The target is the ribonuclease VapC from Actinomycetota, possibly a single domain of it.

Target sequence: MAVPLLVTSHPQHVAISQWAMGRRLGLSGHALAETYSVLTRLPGDARVDPADAVTLIDENFPEPLQLSADAAGGAHREFARRGVAGGATYDGLVALAAHEHGAVLVTRDARAKATYDAIGVNTEVLAGA

Starting minibinder: SVKEEVIELLYELLGGLKGPEGAKLIEKVENASDEELEEIREMLEDVLPKVDIIVVRKKNSSN

Predicted structure:
């Protein structure tokens, strides 16, 4: 049973859910850890048990899109070379991972576009954000 | 509403919230207090810039 059935009243929810259907999605290695951390730290009854968080993440992000050890070890040098600094380095890590795997990076955040362009990753901006 | 914002952030975080665990999470959020919803929103807003989704485009293989 797909969660998208709960969001038919909001065009953005429908668009994201329909866009996601039939596509193979993934997260970079650090993004997997960040997503797991936030799900298991939610307050009250919203907190997701560790085993359930693993299930949730693996069902939604089946592609293993980890940056290689060599690229990860040199990311700070690549960021400096390309002019990526400060908080943009998180966008840079995602961009490097996508670029290394020849994948398309999808974002609703126009602010990150400059970073993605600097890294040279193929980017799709999801409309309706 | 804060509740609607939290639900939207969850969909963005998890690429559409597939499966029964996503439905459970939405239900839990729908039953959360206003104070909890504000905290959840802040936490999701802090994490989302770090976790943009990557799409692997399938190629037709000719070999």
């Amino acid at each position: 049973m797909a969660v998208p059935l709960l969001v038919t009243s909001h065009p953005q929810h429908v668009a994201i859910s329909q866009w996601a259907m039939g596509r193979r999605l993934g997260l970079s290695g650090h993004a997997l850890a960040e997503t797991y951390s936030v799900l298991t730290r939610l307050p009250g009854d919203a907190r997701v048990d560790p085993a359930d968080a693993v299930t949730l993440i693996d069902e939604n992000f089946p592609e293993p899109l980890q940056l290689s050890a060599d690229a990860a070890g040199g990311a700070h040098r690549e960021f400096a070379r390309r002019g990526v600094a400060g908080g943009a380095t998180y966008d840079g890590l995602v961009a490097l991972a996508a670029h290394e795997h020849g994948a398309v990076l999808v974002t609703r955040d126009a602010r990150a576009k400059a970073t993605y362009d600097a890294i040279g990753v193929n980017t799709e901006v999801l409309a309706g954000a | 509403s804060v509740k609607e914002e939290v639900i939207e952030l969850l969909y963005e975080l998890l690429g559409g919230l597939k499966g029964p665990e996503g439905a459970k999470l939405i239900e839990k959020v729908e039953n959360a207090s206003d104070e909890e919803l504000e905290e959840i929103r802040e936490m999701l807003e802090d994490v989302l810039p770090k976790v943009d989704i990557i799409v692997v485009r399938k190629k037709n293989s000719s070999n």

Every structure and every change in binding described here is a computed prediction, not a measurement.

## Trial 1: L14P

L14, in the binder's first helix, rests against the target's L39 and L56. Would L14P be expected to tighten or loosen the grip on the target?

Loosen it, and by a lot. The variant has no reliable predicted pose, so its contacts can't be read. Proline lacks the backbone NH that helices rely on, and it may distort this one while also removing leucine's hydrophobic packing. The starting design remains the running best.

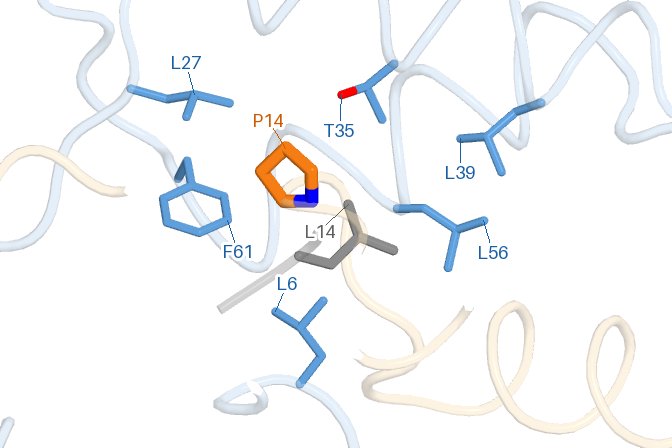
L14P near target residues L39 and L56, with the old side chain in gray, the new one in orange and the target's residues in blue. Here and below, any dashes link polar atoms that lie close in one sampled model; the text counts only contacts that most of the models share.

## Trial 2: K18L+K50A

The binder's K18, in a loop, lies against target N60 and hydrogen-bonds to it through its backbone. K50, in the third helix, makes a backbone hydrogen bond to target H30 and touches Y90. Is the predicted effect of K18L+K50A on affinity positive, negative or null?

Null. L18 only grazes the target's L56 and N60, and A50 its H30 and A31, while binder E4 picks up target H10. The lysines' contacts appear dispensable here, but the pair brings no gain and is dropped.

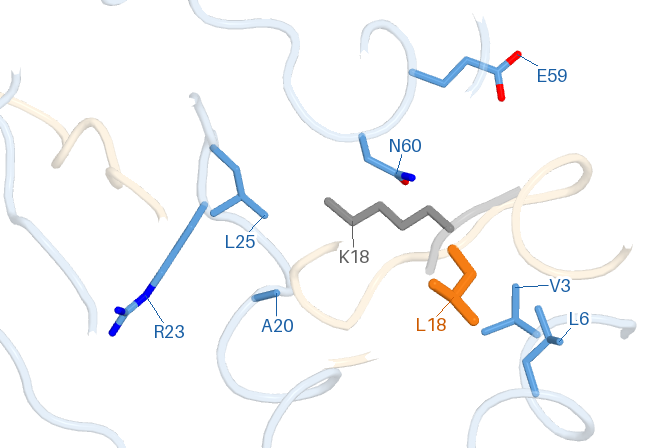
K18L, with target residues including E59 and N60.

## Trial 3: P20D+D52P

P20, in the binder's second helix, brushes target E59. D52, in the loop before the binder's strand, hydrogen-bonds to target Y116 but sits near the negatively charged D91. Can the P20D+D52P variant out-bind the running best in the prediction?

Yes, it can. D20 still only brushes E59, while P52 settles against the target's V94 and L105. A plausible explanation is that proline removes a charge repulsion, adds hydrophobic contact and stiffens the approach to the strand, though this trial can't separate the two substitutions. Both are carried forward.

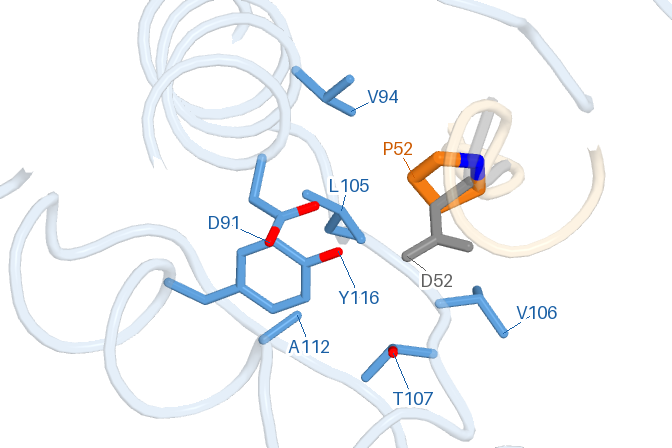
D52P among target residues D91, V94, L105 and Y116.

## Trial 4: L14F

In the new running best, the binder's L14 leans on target L56. How would predicted binding shift if the binder took on L14F?

It would probably strengthen. F14 keeps L56 and also reaches the target's T35, L39, N60 and F61, while neighboring binder residue L13 lets go of T35. The aromatic ring seems to fill a largely hydrophobic pocket that leucine leaves partly empty. As the only substitution, L14F earns the credit and joins the running best.

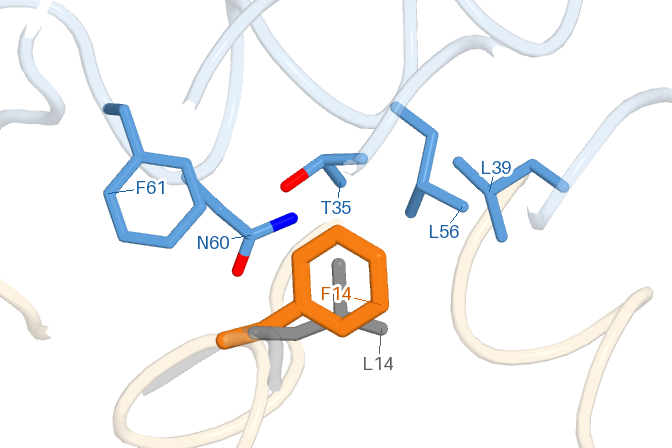
L14F with target residues T35, L39, L56, N60 and F61.

## Trial 5: K58N

K58 sits in the loop after the binder's strand, with no consistent contact with the target. Does predicted binding get worse or better with K58N?

Most likely neither. N58 just skims target G22. Exchanging one polar side chain for another at the fringe of the interface probably changes little, and K58 stays.

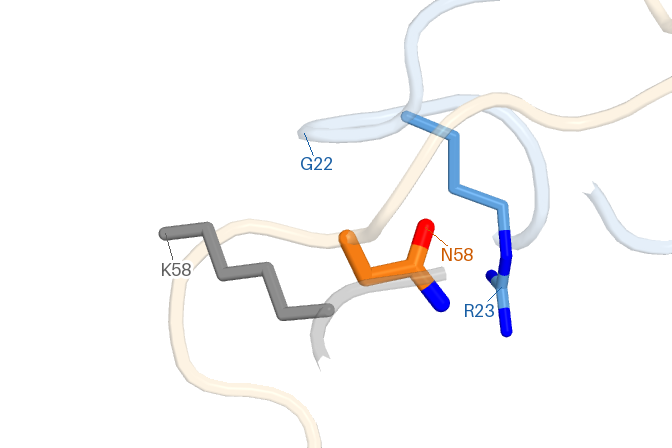
K58N near target residues G22 and R23, with the old binder laid onto the new pose.

## Trial 6: F14L+E30D

The binder's F14 nestles among target residues T35, L39, L56, N60 and F61, while E30, in its second helix, has no lasting contact. Would F14L+E30D tighten or loosen the modelled grip?

Loosen it. L14 holds on to L56 alone, and binder L13 returns to target T35. D30 stays clear of the target. This mirrors trial 4, so losing the ring is the likely cause. The running best is unchanged.

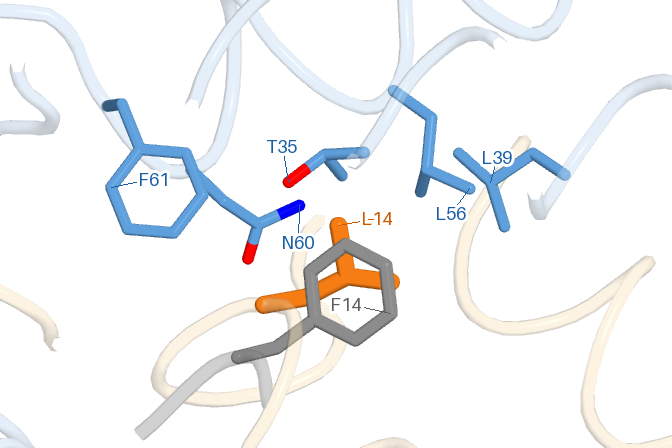
F14L with target residues T35, L39, L56, N60 and F61.

## Trial 7: E39K

E39, in the binder's third helix, lies against target P43. Is the computed effect of E39K on affinity positive, negative or null?

Null. K39 lies against P43 too. Proline has no charge to pair with, so the contact probably depends on the side chain's carbon stem, which both residues provide. E39 is retained.

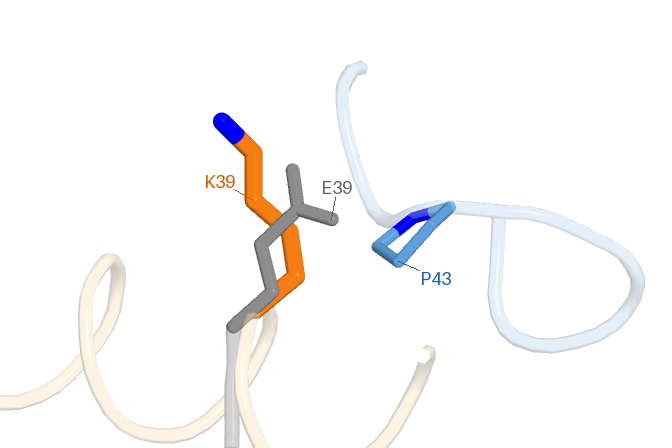
E39K beside target residue P43.

## Trial 8: F14A+E27D

The binder's F14 occupies the pocket around target L39, L56 and F61. E27, in its second helix, makes no regular contact. Can F14A+E27D beat the running best on predicted binding?

No, it falls short. A14 touches only target L56, and D27 remains out of contact. Binder L13 now meets the target's T35, V38 and L39, but that apparently can't make up for the space a methyl group leaves unfilled. Neither substitution is kept.

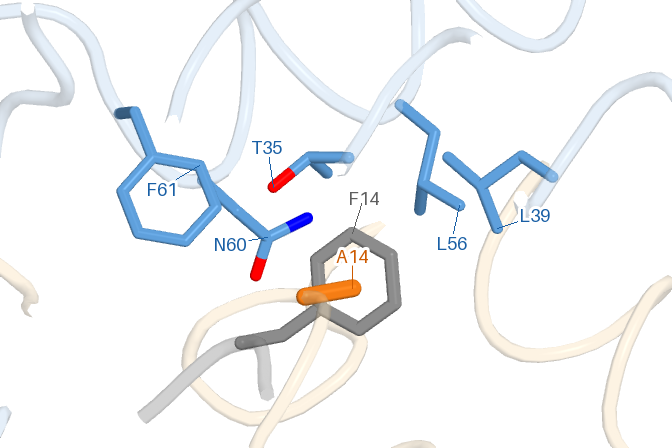
F14A with target residues T35, L39, L56, N60 and F61.

## Trial 9: K50R+V55A

The binder's K50 now only grazes the target's A31, E34 and V94. V55, in the binder's strand, contacts target W19, R23 and V106 and pairs backbone to backbone with V104. How would predicted binding shift with K50R+V55A?

It would probably strengthen. R50 forms a salt bridge with target E34 and a backbone hydrogen bond to H30. A55 gives up R23 and V106 but keeps W19 and the backbone pairing. The salt bridge is an appealing explanation, although the smaller alanine might also let the strand seat better. Both substitutions enter the running best.

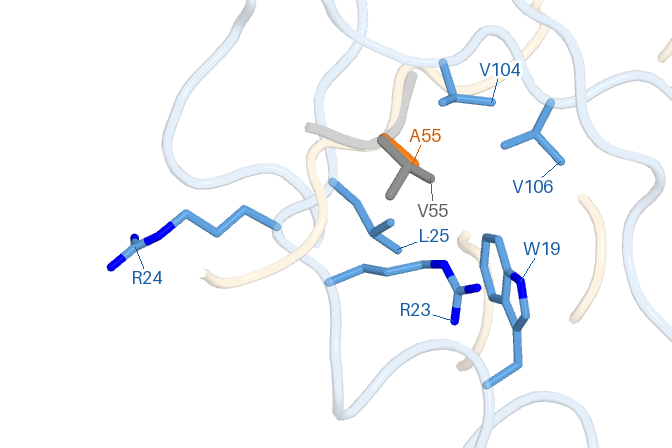
V55A with target residues W19, R23, V104 and V106.

## Trial 10: L9H+K18Y

L9, in the binder's first helix, lightly touches target R108. Binder K18 has both side-chain contact and a backbone hydrogen bond with target N60. Does modelled binding get worse or better with L9H+K18Y?

Worse, most likely. H9 has no stable contact, and Y18 keeps the hydrogen bond but no longer packs against N60. Position 18 lost more than that in trial 2 without an overall penalty, so the contacts don't explain the result well. Histidine might unsettle the binder's own core. The pair is dropped.

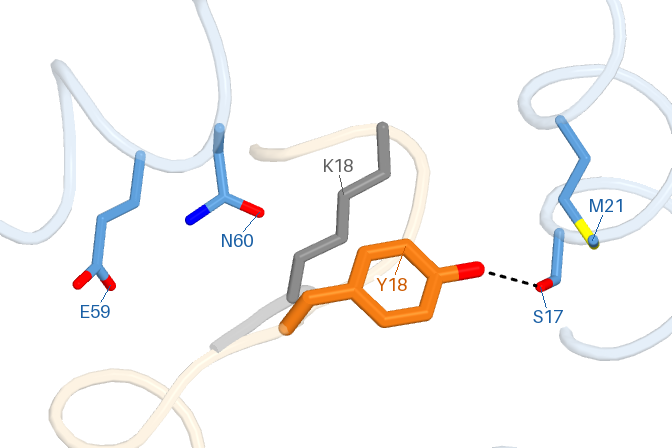
K18Y with target residues S17, M21, E59 and N60.

## Trial 11: I53M+R57H

In the binder's strand, I53 lies against the target's L25, F61 and V106 and pairs with the backbone of V106. R57 sits near target R23, another positive charge. Would I53M+R57H tighten or loosen the predicted grip?

Neither, likely. M53 trades L25 for W19 and keeps the rest, while H57 skims target G22 and R23. Methionine seems to offer comparable hydrophobic packing, and easing the repulsion brings no visible reward. The running best stands.

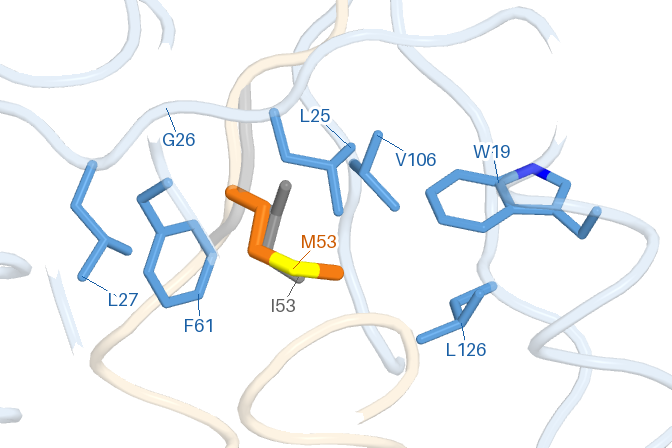
I53M with target residues W19, L25, F61 and V106.

## Trial 12: E4D+I53M

E4, early in the binder's first helix, has no steady partner on the target, and binder I53 sits against target L25, F61 and V106. Is the predicted effect of E4D+I53M on affinity positive, negative or null?

Null. D4 brushes target H10, and M53 again exchanges L25 for W19. A conservative change at the edge and a hydrophobic swap in the strand appear to leave the balance intact. Neither is adopted.

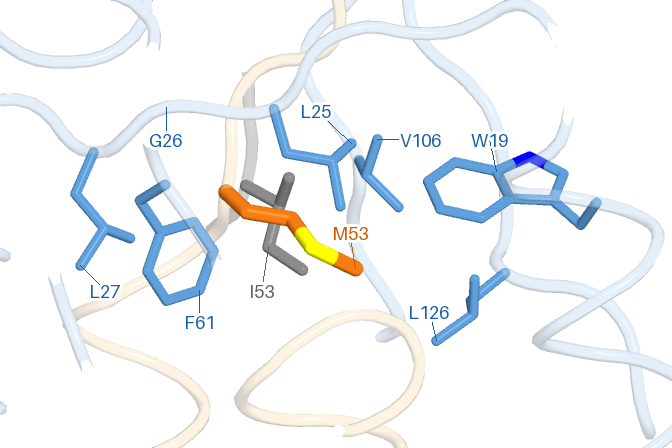
I53M among target residues W19, L25, F61 and V106.

## Trial 13: E8S+I53M

E8, in the binder's first helix, grazes target H10 and Q12, while binder I53 has its usual neighbors, target L25, F61 and V106. Is E8S+I53M predicted to out-bind the running best?

No, it ties. S8 only grazes Q12, and M53 makes the same contacts as before. With three different partner substitutions giving the same outcome, methionine looks like an even trade for isoleucine. E8 and I53 stay.

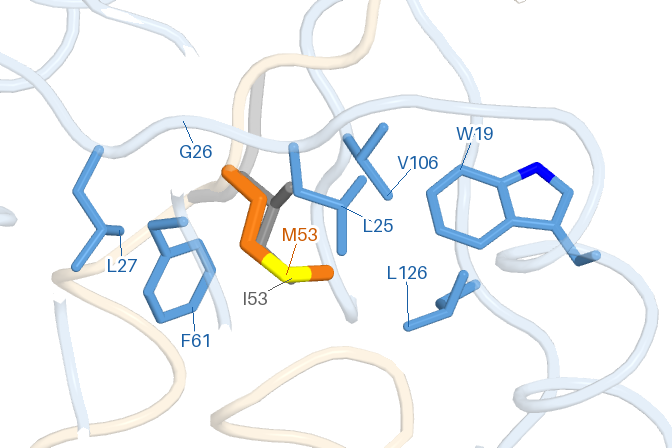
I53M alongside target residues W19, L25, F61 and V106.

## Trial 14: V2I+I54F

The binder's V2, near its N-terminus, stays off the target. I54, in its strand, pairs with the backbone of target G26 and fits among S28, L65, V94 and A98. How would computed binding shift with V2I+I54F?

It would likely weaken. I2 stays off the target too. F54 keeps the old contacts and adds the target's G26, L27, A97, A103 and L105. More contact need not mean a better fit: the ring may crowd a site that suits isoleucine, though V2I isn't ruled out. Both are discarded.

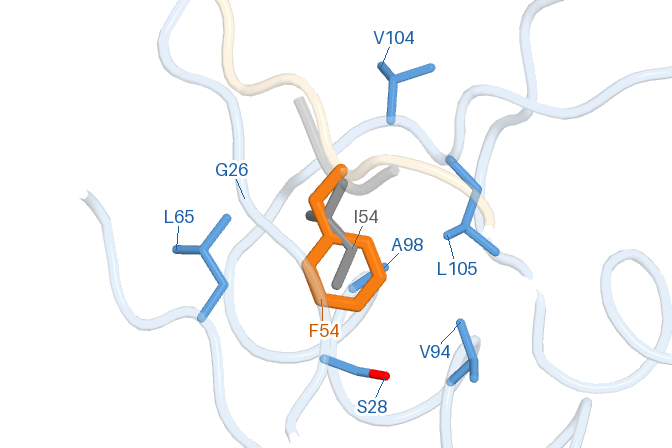
I54F with target residues G26, S28, L65, V94, A98 and L105.

## Trial 15: V56T

V56, in the binder's strand, pairs with the backbone of target R24 and touches L65 and A103. Does predicted binding get worse or better with V56T?

Most likely neither. T56 loses L65 but keeps A103 and the backbone bond. Threonine shares valine's branched, strand-friendly shape, which may be enough here. V56 remains.

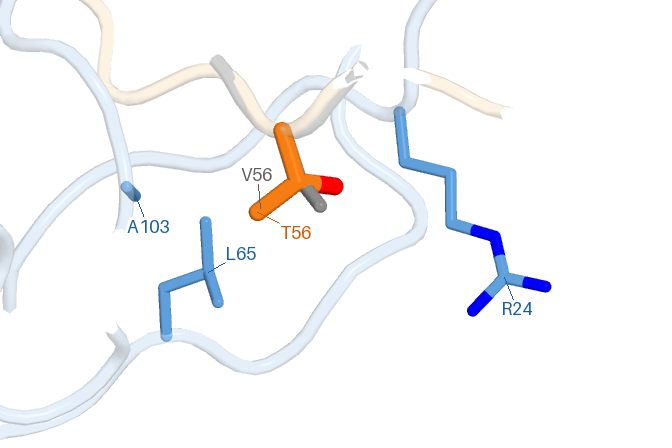
V56T with target residues R24, L65 and A103.

## Trial 16: Y11T+I53L

Y11, in the binder's first helix, both rests on and hydrogen-bonds to target H13. Binder I53 contacts target L25, F61 and V106. Would Y11T+I53L be expected to tighten or loosen the grip?

Loosen it. T11 touches target H13 and I16 but makes no hydrogen bond. L53 loses L25 without gaining W19 as methionine does, and binder R50 loses its bond to target H30. Either substitution could be responsible, and neither is carried forward.

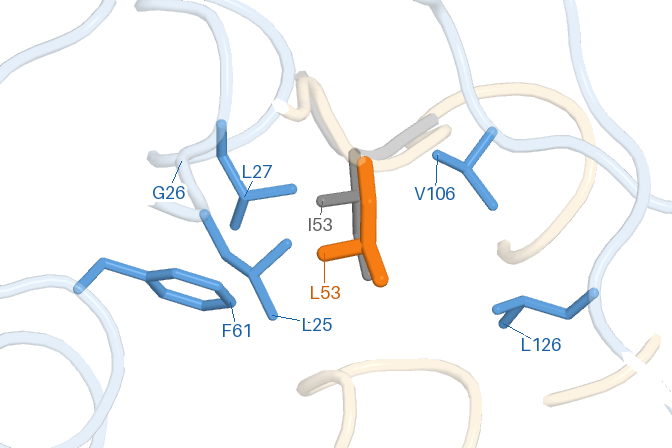
I53L with target residues L25, F61 and V106.

## Trial 17: E4M+I54E

The binder's E4 has no consistent contact, while its I54 is tucked among the target's S28, L65, V94 and A98. Is the modelled effect of E4M+I54E on affinity positive, negative or null?

Negative. M4 reaches target H10. E54 gains a hydrogen bond to the backbone of S28 but loses V94. Burying a charge in a mostly hydrophobic site probably costs more than that bond repays, although I54E isn't tested alone. The running best holds.

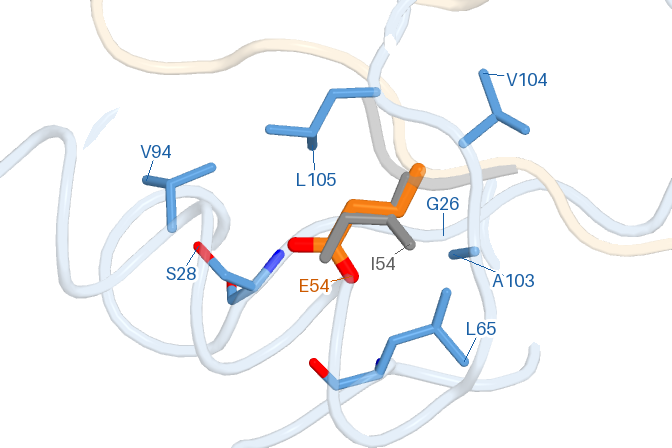
I54E with target residues G26, S28, L65 and V94.

## Trial 18: E12Q+D20P

E12, in the binder's first helix, forms a salt bridge with target R108 and touches L126. Binder D20 brushes target E59. Can E12Q+D20P out-bind the running best in the prediction?

No, it ties. Q12 hydrogen-bonds to R108 and lies against it, apparently standing in for the salt bridge, and P20 still brushes E59. Restoring that proline at no evident cost hints that D52P drove the gain in trial 3. The pair is not adopted.

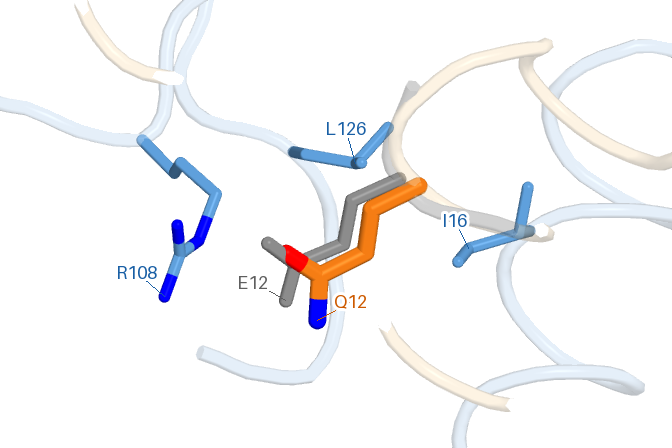
E12Q with target residues I16, R108 and L126.

## What this target wants from a binder

The best design overall comes from trial 9. It carries L14F+P20D+K50R+D52P+V55A and is predicted to bind far better than the start.

Final minibinder: SVKEEVIELLYELFGGLKGDEGAKLIEKVENASDEELEEIREMLEDVLPRVPIIAVRKKNSSN

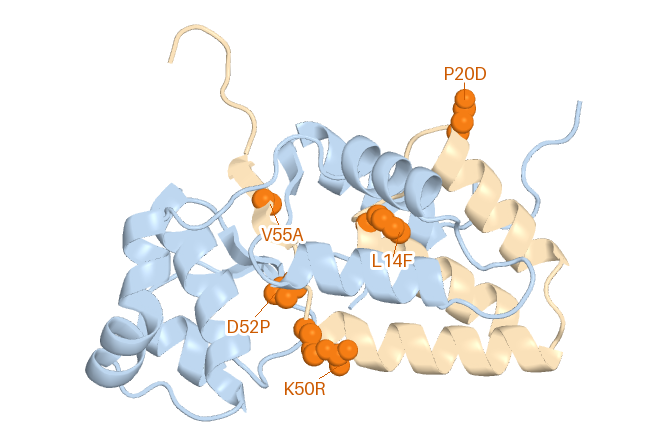
The final complex, with the target in pale blue, the binder in pale orange and the side chains that differ from the start as orange spheres.

The predictions most clearly favor a large aromatic side chain at binder position 14, filling the pocket around target L39, L56 and F61. Phenylalanine outperforms leucine, the alanine variant also falls behind it, and proline is the substitution most to avoid.

They also favor a binder strand, at positions 53 to 56, whose backbone pairs with the target's V106, G26, V104 and R24. Isoleucine or methionine suits position 53, alanine is enough at 55, and valine or threonine serves at 56. Position 54 appears to want a medium-sized hydrophobic residue such as isoleucine, since variants with a ring or a charge there both lose ground.

Just before the strand, the favored designs put the binder's P52 against target V94 and L105, with no acid beside target D91, and its R50 within reach of target E34. Each arrives with a second substitution, so its individual contribution is inferred.

In the first helix, the predictions support keeping binder Y11 against target H13 and a polar partner for target R108 at position 12. The combinations Y11T+I53L and L9H+K18Y are best avoided, while the changes tried at peripheral binder positions 8, 39, 57 and 58 make little predicted difference.